Side-chain changes in a nanobody against a bacterial flavin reductase-like protein

Target, a bacterial flavin reductase-like domain-containing protein: MHYQAGSDPRTLRDALGCFATGVTVVTTLDKAGRPVGLTANSFSSVSLDPPLILFCLARSSTNVDRFRQAEHFAINVLHIGQQPTSGVFARSQADRFQDVAWETWDTGAPILSGALASFECGTEQIVEAGDHLVIIGRVRRARFEPRRDPLLYFRGKYRRLHFS

Starting nanobody, numbered sequentially along its chain: QVQLQESGGGLVQAGGSLRLSCAASGSDYDFLNMDWDRQAPGKQRELVATIFNDGSTKYADSVKGRFTISRDNAKNTVYLQMNSLKPEDTAVYYCNANYLEPGLSSDEYWGQGTQVTVSS

Folding the sequences together gives this model.
Amino acid sequence: MHYQAGSDPRTLRDALGCFATGVTVVTTLDKAGRPVGLTANSFSSVSLDPPLILFCLARSSTNVDRFRQAEHFAINVLHIGQQPTSGVFARSQADRFQDVAWETWDTGAPILSGALASFECGTEQIVEAGDHLVIIGRVRRARFEPRRDPLLYFRGKYRRLHFS
Amino acid sequence: QVQLQESGGGLVQAGGSLRLSCAASGSDYDFLNMDWDRQAPGKQRELVATIFNDGSTKYADSVKGRFTISRDNAKNTVYLQMNSLKPEDTAVYYCNANYLEPGLSSDEYWGQGTQVTVSS
């Protein structure tokens, strides 16, 4: 199947889905100090020195101003048992953090307990890129779990690793 | 851009039935997860039912066995069949469409809501 610019974006979306990713929840605080989170699978490493990572956020997101204004945020990589957590943060609902355990490190940004990895960041740069923001963070602190499998996303569906 | 419009709400006696509809306009409906939420006066909005893009469904415990969510992708419409209605089901019912965009982030759309009132 081929995508051409200006055609139905469904073919482009399907092509993008061929690149298997992990799943993350990106988190910050709003101006009132309340926790904010959003499911994303646009995580990428950027640099080791300085230590930079990124994620992409739709400009149409109800969270866009919270992340645009945030001095700090965290990226929480989900393990296979956290698919329900991915669902919680993929949509708006009252008190999404009520049912999800979290803690704080140095900045107040929520760190989801038991995540496969967490990266606490200062906001380094925000780039306007079409209908998304690219949000680059400088990593201040990170933690990972060595014994869990990742939650994967492939062709618009959640998947798990299979070792053969 | 997706726009959602609910319909089918109204006044019904306890034990009765209603069918809610949520028509979506825009493109790319096959990959969307579709939800019904409700909000009673003075309470927080709660998830009632989900139909995922693969057709699988999930229900809140309070409605299992009484409510059925379904979708007709040819009509870009999701339905909530509500049977054996109780006064406790009185609420504004909202349609939600959501997805995790491959390679990007999650996004969602809400309808404006339709009132369901169940009299005792």

All structures and outcomes here came from computational predictions assessed at the interface, not from measurements.

Round 1 tried Phe31Gln + Glu101Trp + Ser105Tyr, and predicted binding moved downward. Binder Phe31 in CDR1 and Glu101 in CDR3 had both rested against target Arg13, the glutamate forming a salt bridge, while Ser105 had touched target Ala40. The variant could not be placed reliably. Removing a charge pair and adding bulky rings may both have hurt.

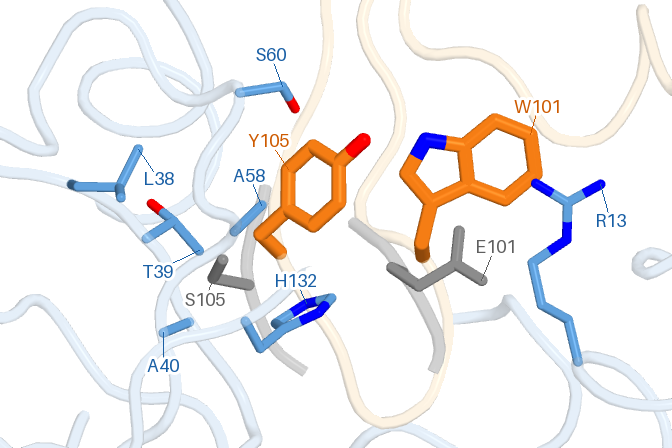
Ser105Tyr and Glu101Trp near target Arg13, Ala40 and His132, with old side chains gray, new ones orange and target residues blue. Only one of the repeated predictions is pictured each time, with dashes for its possible hydrogen bonds; the description keeps to bonds found in a majority of the models.

In round 2, predicted binding with Asp35Trp + Gly103Glu + Leu104Met worsened sharply. Binder Asp35 in CDR1 had paired with target Arg91. In CDR3, the backbone of Gly103 had hydrogen-bonded to target Asn41, and that of Leu104 to Asn41 and Ser42. No dependable complex emerged, leaving the cause open.

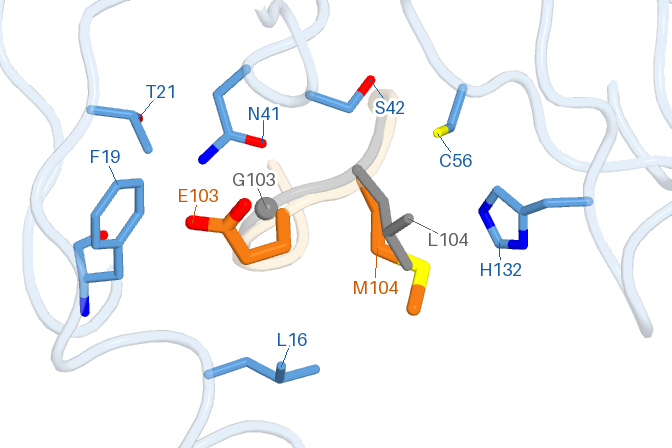
Leu104Met and Gly103Glu near target Asn41, Ser42 and His132.

Relative to the parent sequence, still the starting nanobody, Leu100Tyr + Leu104Tyr + Ser105Leu in round 3 seemed to strongly disfavor the modelled complex. Binder Leu100 had nestled against target Thr39, Ala40, Asn41 and Tyr153, and Leu104 against His132. The new binding mode was uncertain, though enlarging three nearby side chains may have crowded CDR3.

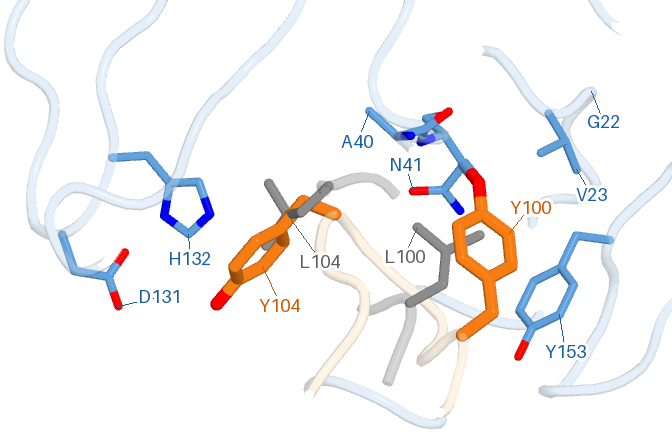
Leu100Tyr and Leu104Tyr near target Asn41, His132 and Tyr153.

Round 4 flagged Phe31Leu + Asn98Thr + Ser106Ala as possibly neutral for predicted affinity. Binder Leu31 lost hold of target Arg13, while Thr98 in CDR3 touched Ala90 as well as Arg91. Binder Ala106 gave up serine's side-chain hydrogen bond to target Thr39 but kept the backbone pairing. The nanobody shifted, gaining a salt bridge from its Asp30 to target Lys157. Gains and losses apparently balanced, and the parent stayed.

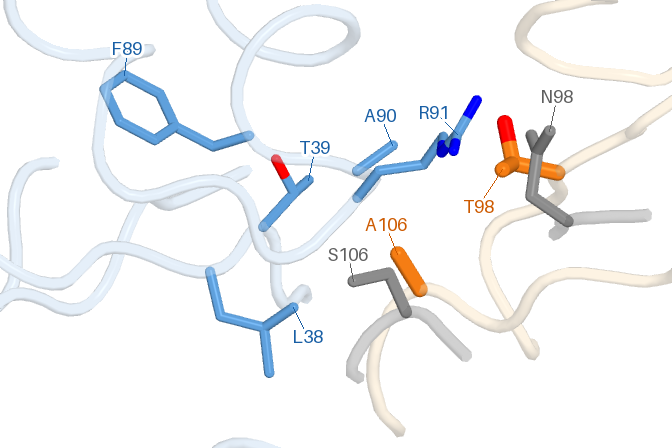
Ser106Ala and Asn98Thr near target Thr39, Ala90 and Arg91.

Round 5 tried Leu100Phe + Pro102Ala + Gly103His, and predicted binding moved upward. Binder Phe100 kept leucine's neighbors and reached target Val23, though its backbone bond to Tyr153 went. Ala102 only grazed target Arg13, where proline had sat firmly. His103 traded glycine's bond to target Asn41 for contact with Gly17 and Tyr153. Filling space beside the loop may have helped, but the whole nanobody also moved. This became the parent sequence.

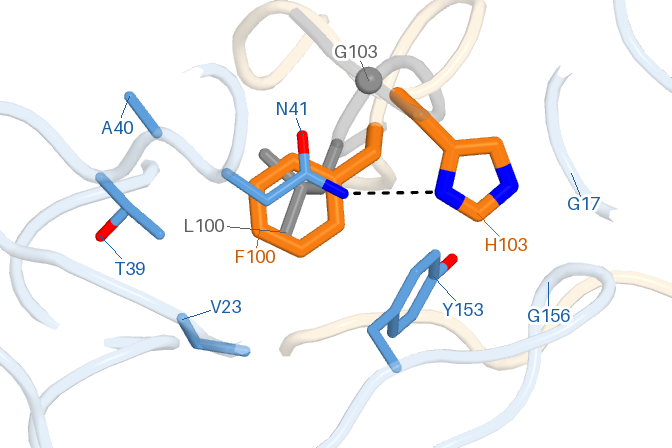
Leu100Phe and Gly103His near target Gly17, Val23 and Tyr153.

In round 6, predicted binding with Gly26Asp + Phe52Trp + Phe100Gln worsened greatly. Binder Gly26 in CDR1 had only brushed target Arg10, whereas Phe52 in CDR2 had covered helical Pro84, Gly87 and Val88. The variant found no trustworthy placement. A polar amide was plausibly a poor substitute for binder Phe100 beside target Val23 and Tyr153.

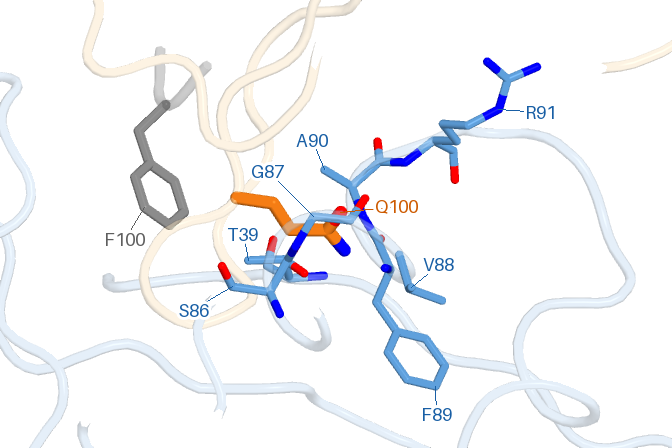
Phe100Gln, with the variant overlaid on the parent's pose, near target Thr39, Ala90 and Arg91.

Against the parent, Tyr29Gln + Phe52Tyr + Asn98Met in round 7 seemed to disfavor the modelled complex. Binder Gln29 in CDR1 exchanged tyrosine's hydrogen bonds to target Arg13 and Asp14 for one to Tyr153. Binder Tyr52 and Met98 kept their predecessors' partners, while Asp35 lost close contact with target Arg91. These modest differences did not clearly explain the decline.

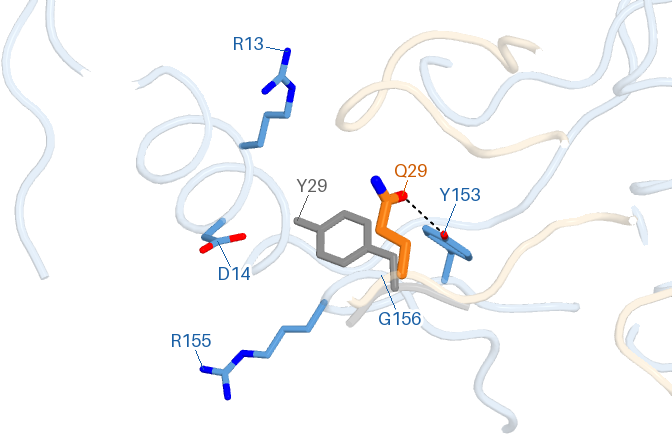
Tyr29Gln near target Arg13, Asp14, Tyr153 and Gly156.

Round 8 flagged Tyr29Asp + Leu104Phe + Ser105Gln for a possible large gain in predicted affinity. Binder Asp29 shed tyrosine's hydrogen bonds and just lay against target Gly156. Binder Phe104 touched target Cys56 as well as His132 and restored backbone pairing with Asn41 and Ser42. Where serine had made only glancing contacts, binder Gln105 hydrogen-bonded to target His132 and the Ala58 backbone. A broad ring beside a longer polar side chain probably anchored CDR3 better, although neither was tested alone. All three changes were carried forward.

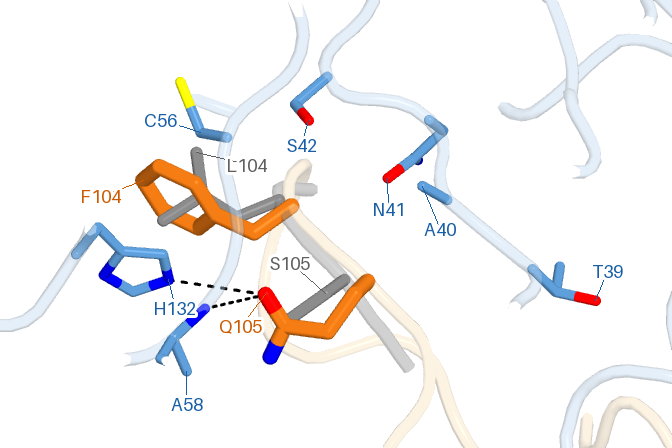
Leu104Phe and Ser105Gln near target Asn41, Ser42, Cys56, Ala58 and His132.

Round 9 tried Asp35Val + Phe100Leu + Asp107Val, and predicted binding moved upward. Binder Val35 stayed against target Arg91 without the salt bridge. The restored Leu100 kept phenylalanine's neighbors and added backbone hydrogen bonds to target Tyr153 and Tyr158, perhaps because a smaller side chain let the loop settle closer. Binder position 107 had no lasting contact before or after. This became the parent sequence.

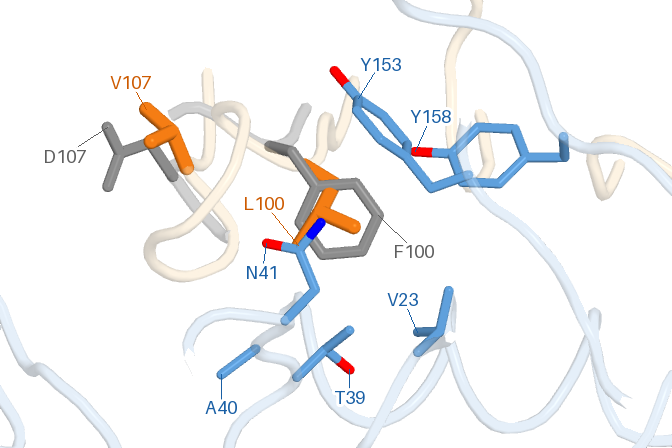
Phe100Leu and Asp107Val, with target Val23, Asn41, Tyr153 and Tyr158.

In round 10, predicted binding with Leu32Ile + Asn53Tyr + Leu100Pro worsened sharply. Binder Ile32 in CDR1 left target Tyr158 for Gly87 and Ala90, and Tyr53 in CDR2 kept asparagine's contacts. Binder Pro100 touched only target Tyr153. Proline lacks both leucine's reach and a backbone NH, which probably accounted for much of the loss.

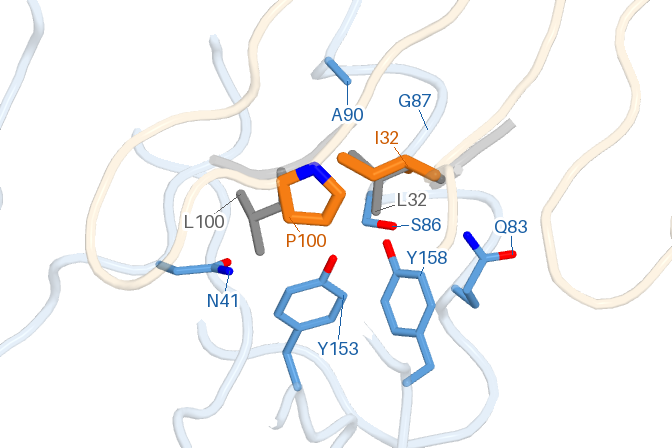
Leu32Ile and Leu100Pro near target Ser86, Tyr153 and Tyr158.

Relative to the parent, Asp30Glu + Ala102Pro + His103Gln in round 11 seemed to leave the modelled complex unaffected. Binder Glu30 kept its backbone pairing with target Gly156 and added a salt bridge to Arg159, while Pro102 leaned on Arg13. Binder Gln103 preserved the hydrogen bonds that histidine by then made to the target Leu16 and Phe19 backbone, suggesting that either polar side chain could serve. The parent was kept.

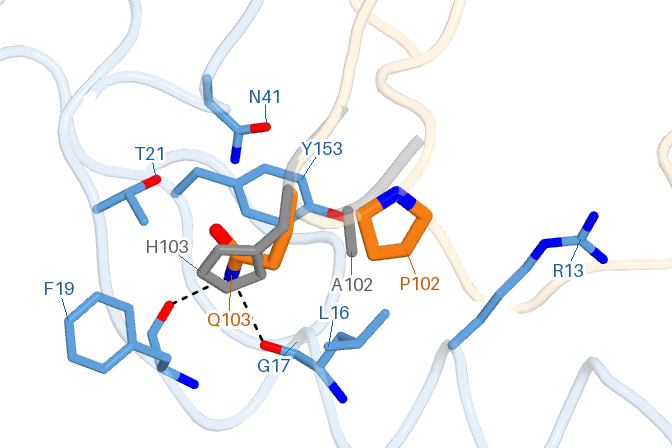
His103Gln and Ala102Pro near target Arg13, Leu16 and Phe19.

Round 12 flagged Asp29Gly + Ser56Lys + Phe104Asn for a possible large loss of predicted affinity. Binder Gly29 loosened from target Gly156, and position 56 in CDR2 remained peripheral. Binder Asn104 hydrogen-bonded to target His132 but lost the ring's contact with Leu16 and His132 and the backbone bonds to Ser42. A small amide apparently could not replace that nonpolar surface.

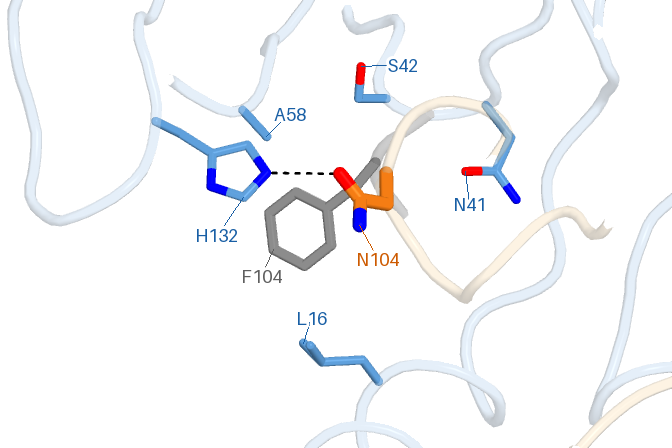
Phe104Asn near target Leu16, Ser42 and His132.

Round 13 tried Asp29Glu + Asn98Gln + His103Val, and predicted binding moved steeply downward. Binder Glu29 gained a hydrogen bond to target Tyr153, and Gln98 reached Arg91. Binder Val103, whose side chain cannot hydrogen-bond, left target Leu16, Phe19 and Asn41 for Arg13, and binder Glu101 lost its salt bridge to that arginine. Disruption of this part of CDR3 probably outweighed the additions.

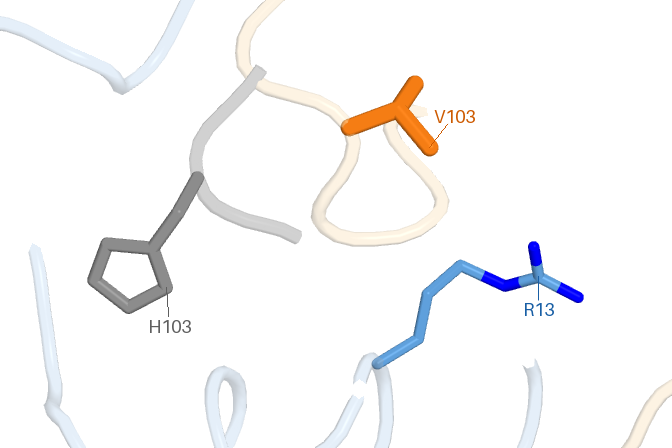
His103Val near target Arg13, with the parent overlaid on the variant's pose.

In round 14, predicted binding with Phe52Trp + Asn53Val + Asn98Trp worsened greatly. Binder Trp52 hydrogen-bonded to target Pro84 but no longer covered Gly87 and Val88, and Val53 lost the backbone bond to Gln83. Binder Trp98 extended to target Arg91, while Val35 lost contact with it. The larger rings may have kept the nanobody from lying flat on this helix.

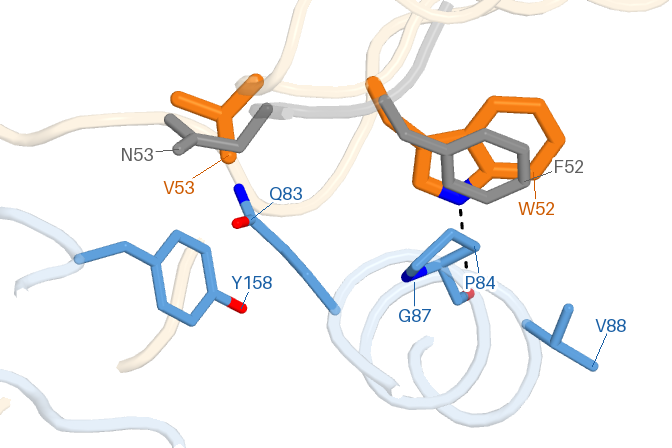
Phe52Trp and Asn53Val near target Gln83, Pro84, Gly87 and Val88.

Against the parent, Asn96Gln + Leu100Ile + Ser106Arg in round 15 seemed to strongly disfavor the modelled complex. Binder Gln96 in CDR3 still hydrogen-bonded to target Arg91, and Arg106 gained bonds to Ala90 and Ser92 while losing serine's side-chain bond to Thr39. Binder Ile100 retained only target Val23 and Tyr153, without leucine's backbone bonds. Branching close to the backbone may have fitted poorly, so hydrophobicity alone seemed insufficient there.

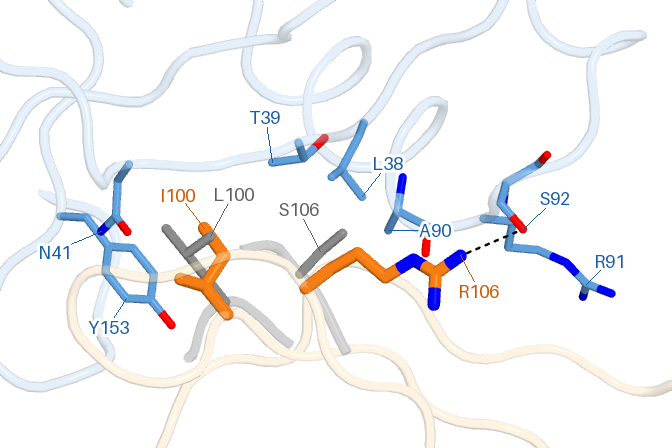
Ser106Arg and Leu100Ile near target Thr39, Ala90, Ser92 and Tyr153.

Round 16 flagged Asp30Glu + Phe31Ser + Val35Trp for a possible large loss of predicted affinity. Binder Asp30 had paired with the target Gly156 backbone, Phe31 had skimmed Tyr158, and Val35 had rested on Arg91. The variant's placement was unreliable. Glu30 had been tolerated in round 11, whereas Trp35 had accompanied a similar result in round 2, making its bulk the likelier cause.

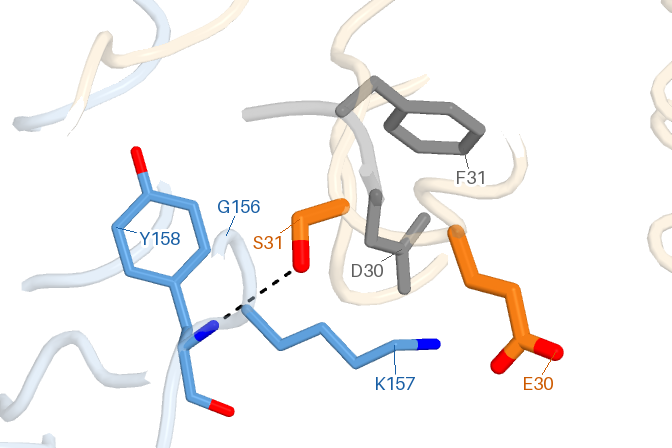
Asp30Glu and Phe31Ser near target Gly156, Lys157 and Tyr158.

Round 17 tried Phe31Tyr + Asp54Thr + Ser106Asn, and predicted binding moved far downward. Binder Tyr31 met target Gly156, while Asp29 and Asp30 lost their hold on it. In CDR2, Thr54 left target Gln83 and Pro84 for Tyr158. Binder Asn106 kept its backbone pairing with target Thr39 but redirected its side-chain bond to Ala90. The loosening of both CDR1 and CDR2 contacts probably contributed.

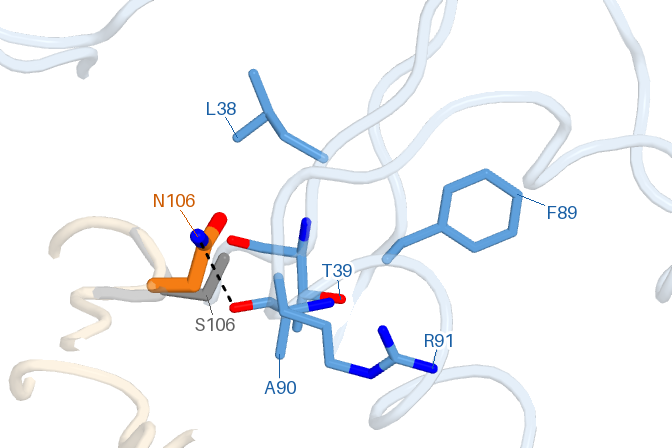
Ser106Asn near target Thr39, Ala90 and Arg91.

The best design overall came from round 9. It had a confidently modelled interface and far better predicted binding than the start, from which it differed by Tyr29Asp + Asp35Val + Pro102Ala + Gly103His + Leu104Phe + Ser105Gln + Asp107Val.

Final nanobody: QVQLQESGGGLVQAGGSLRLSCAASGSDDDFLNMVWDRQAPGKQRELVATIFNDGSTKYADSVKGRFTISRDNAKNTVYLQMNSLKPEDTAVYYCNANYLEAHFQSVEYWGQGTQVTVSS

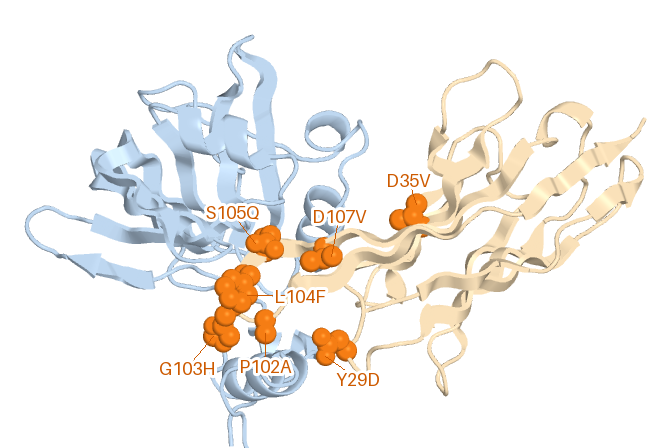
The final complex, with the target pale blue, the binder pale orange and side chains that differ from the start as orange spheres.

The predictions favored a CDR3 that paired its backbone with target Thr39, Asn41 and Ser42, with the caveat that changes always came in groups. At binder position 100 they favored leucine against target Val23 and Tyr153, with phenylalanine also workable. Position 103 suited histidine or glutamine, donating hydrogen bonds to the target Leu16 and Phe19 backbone. Position 104 suited phenylalanine against target Leu16 and His132, position 105 glutamine reaching Ala58 and His132, and position 106 a small residue beside Thr39.

Around that core, the favored designs kept binder Glu101 paired with target Arg13, framework Asp37 paired with Arg91, and Asp30 against Gly156. Binder Leu32, Phe52, Asn53 and Asp54 held the target helix from Gln83 to Val88. The predictions argued against tryptophan at binder positions 35 and 52, larger residues at 98 and 106, proline, isoleucine or polar side chains at 100, and changes that gave up the hydrogen bonds at 103 or the nonpolar contact at 104.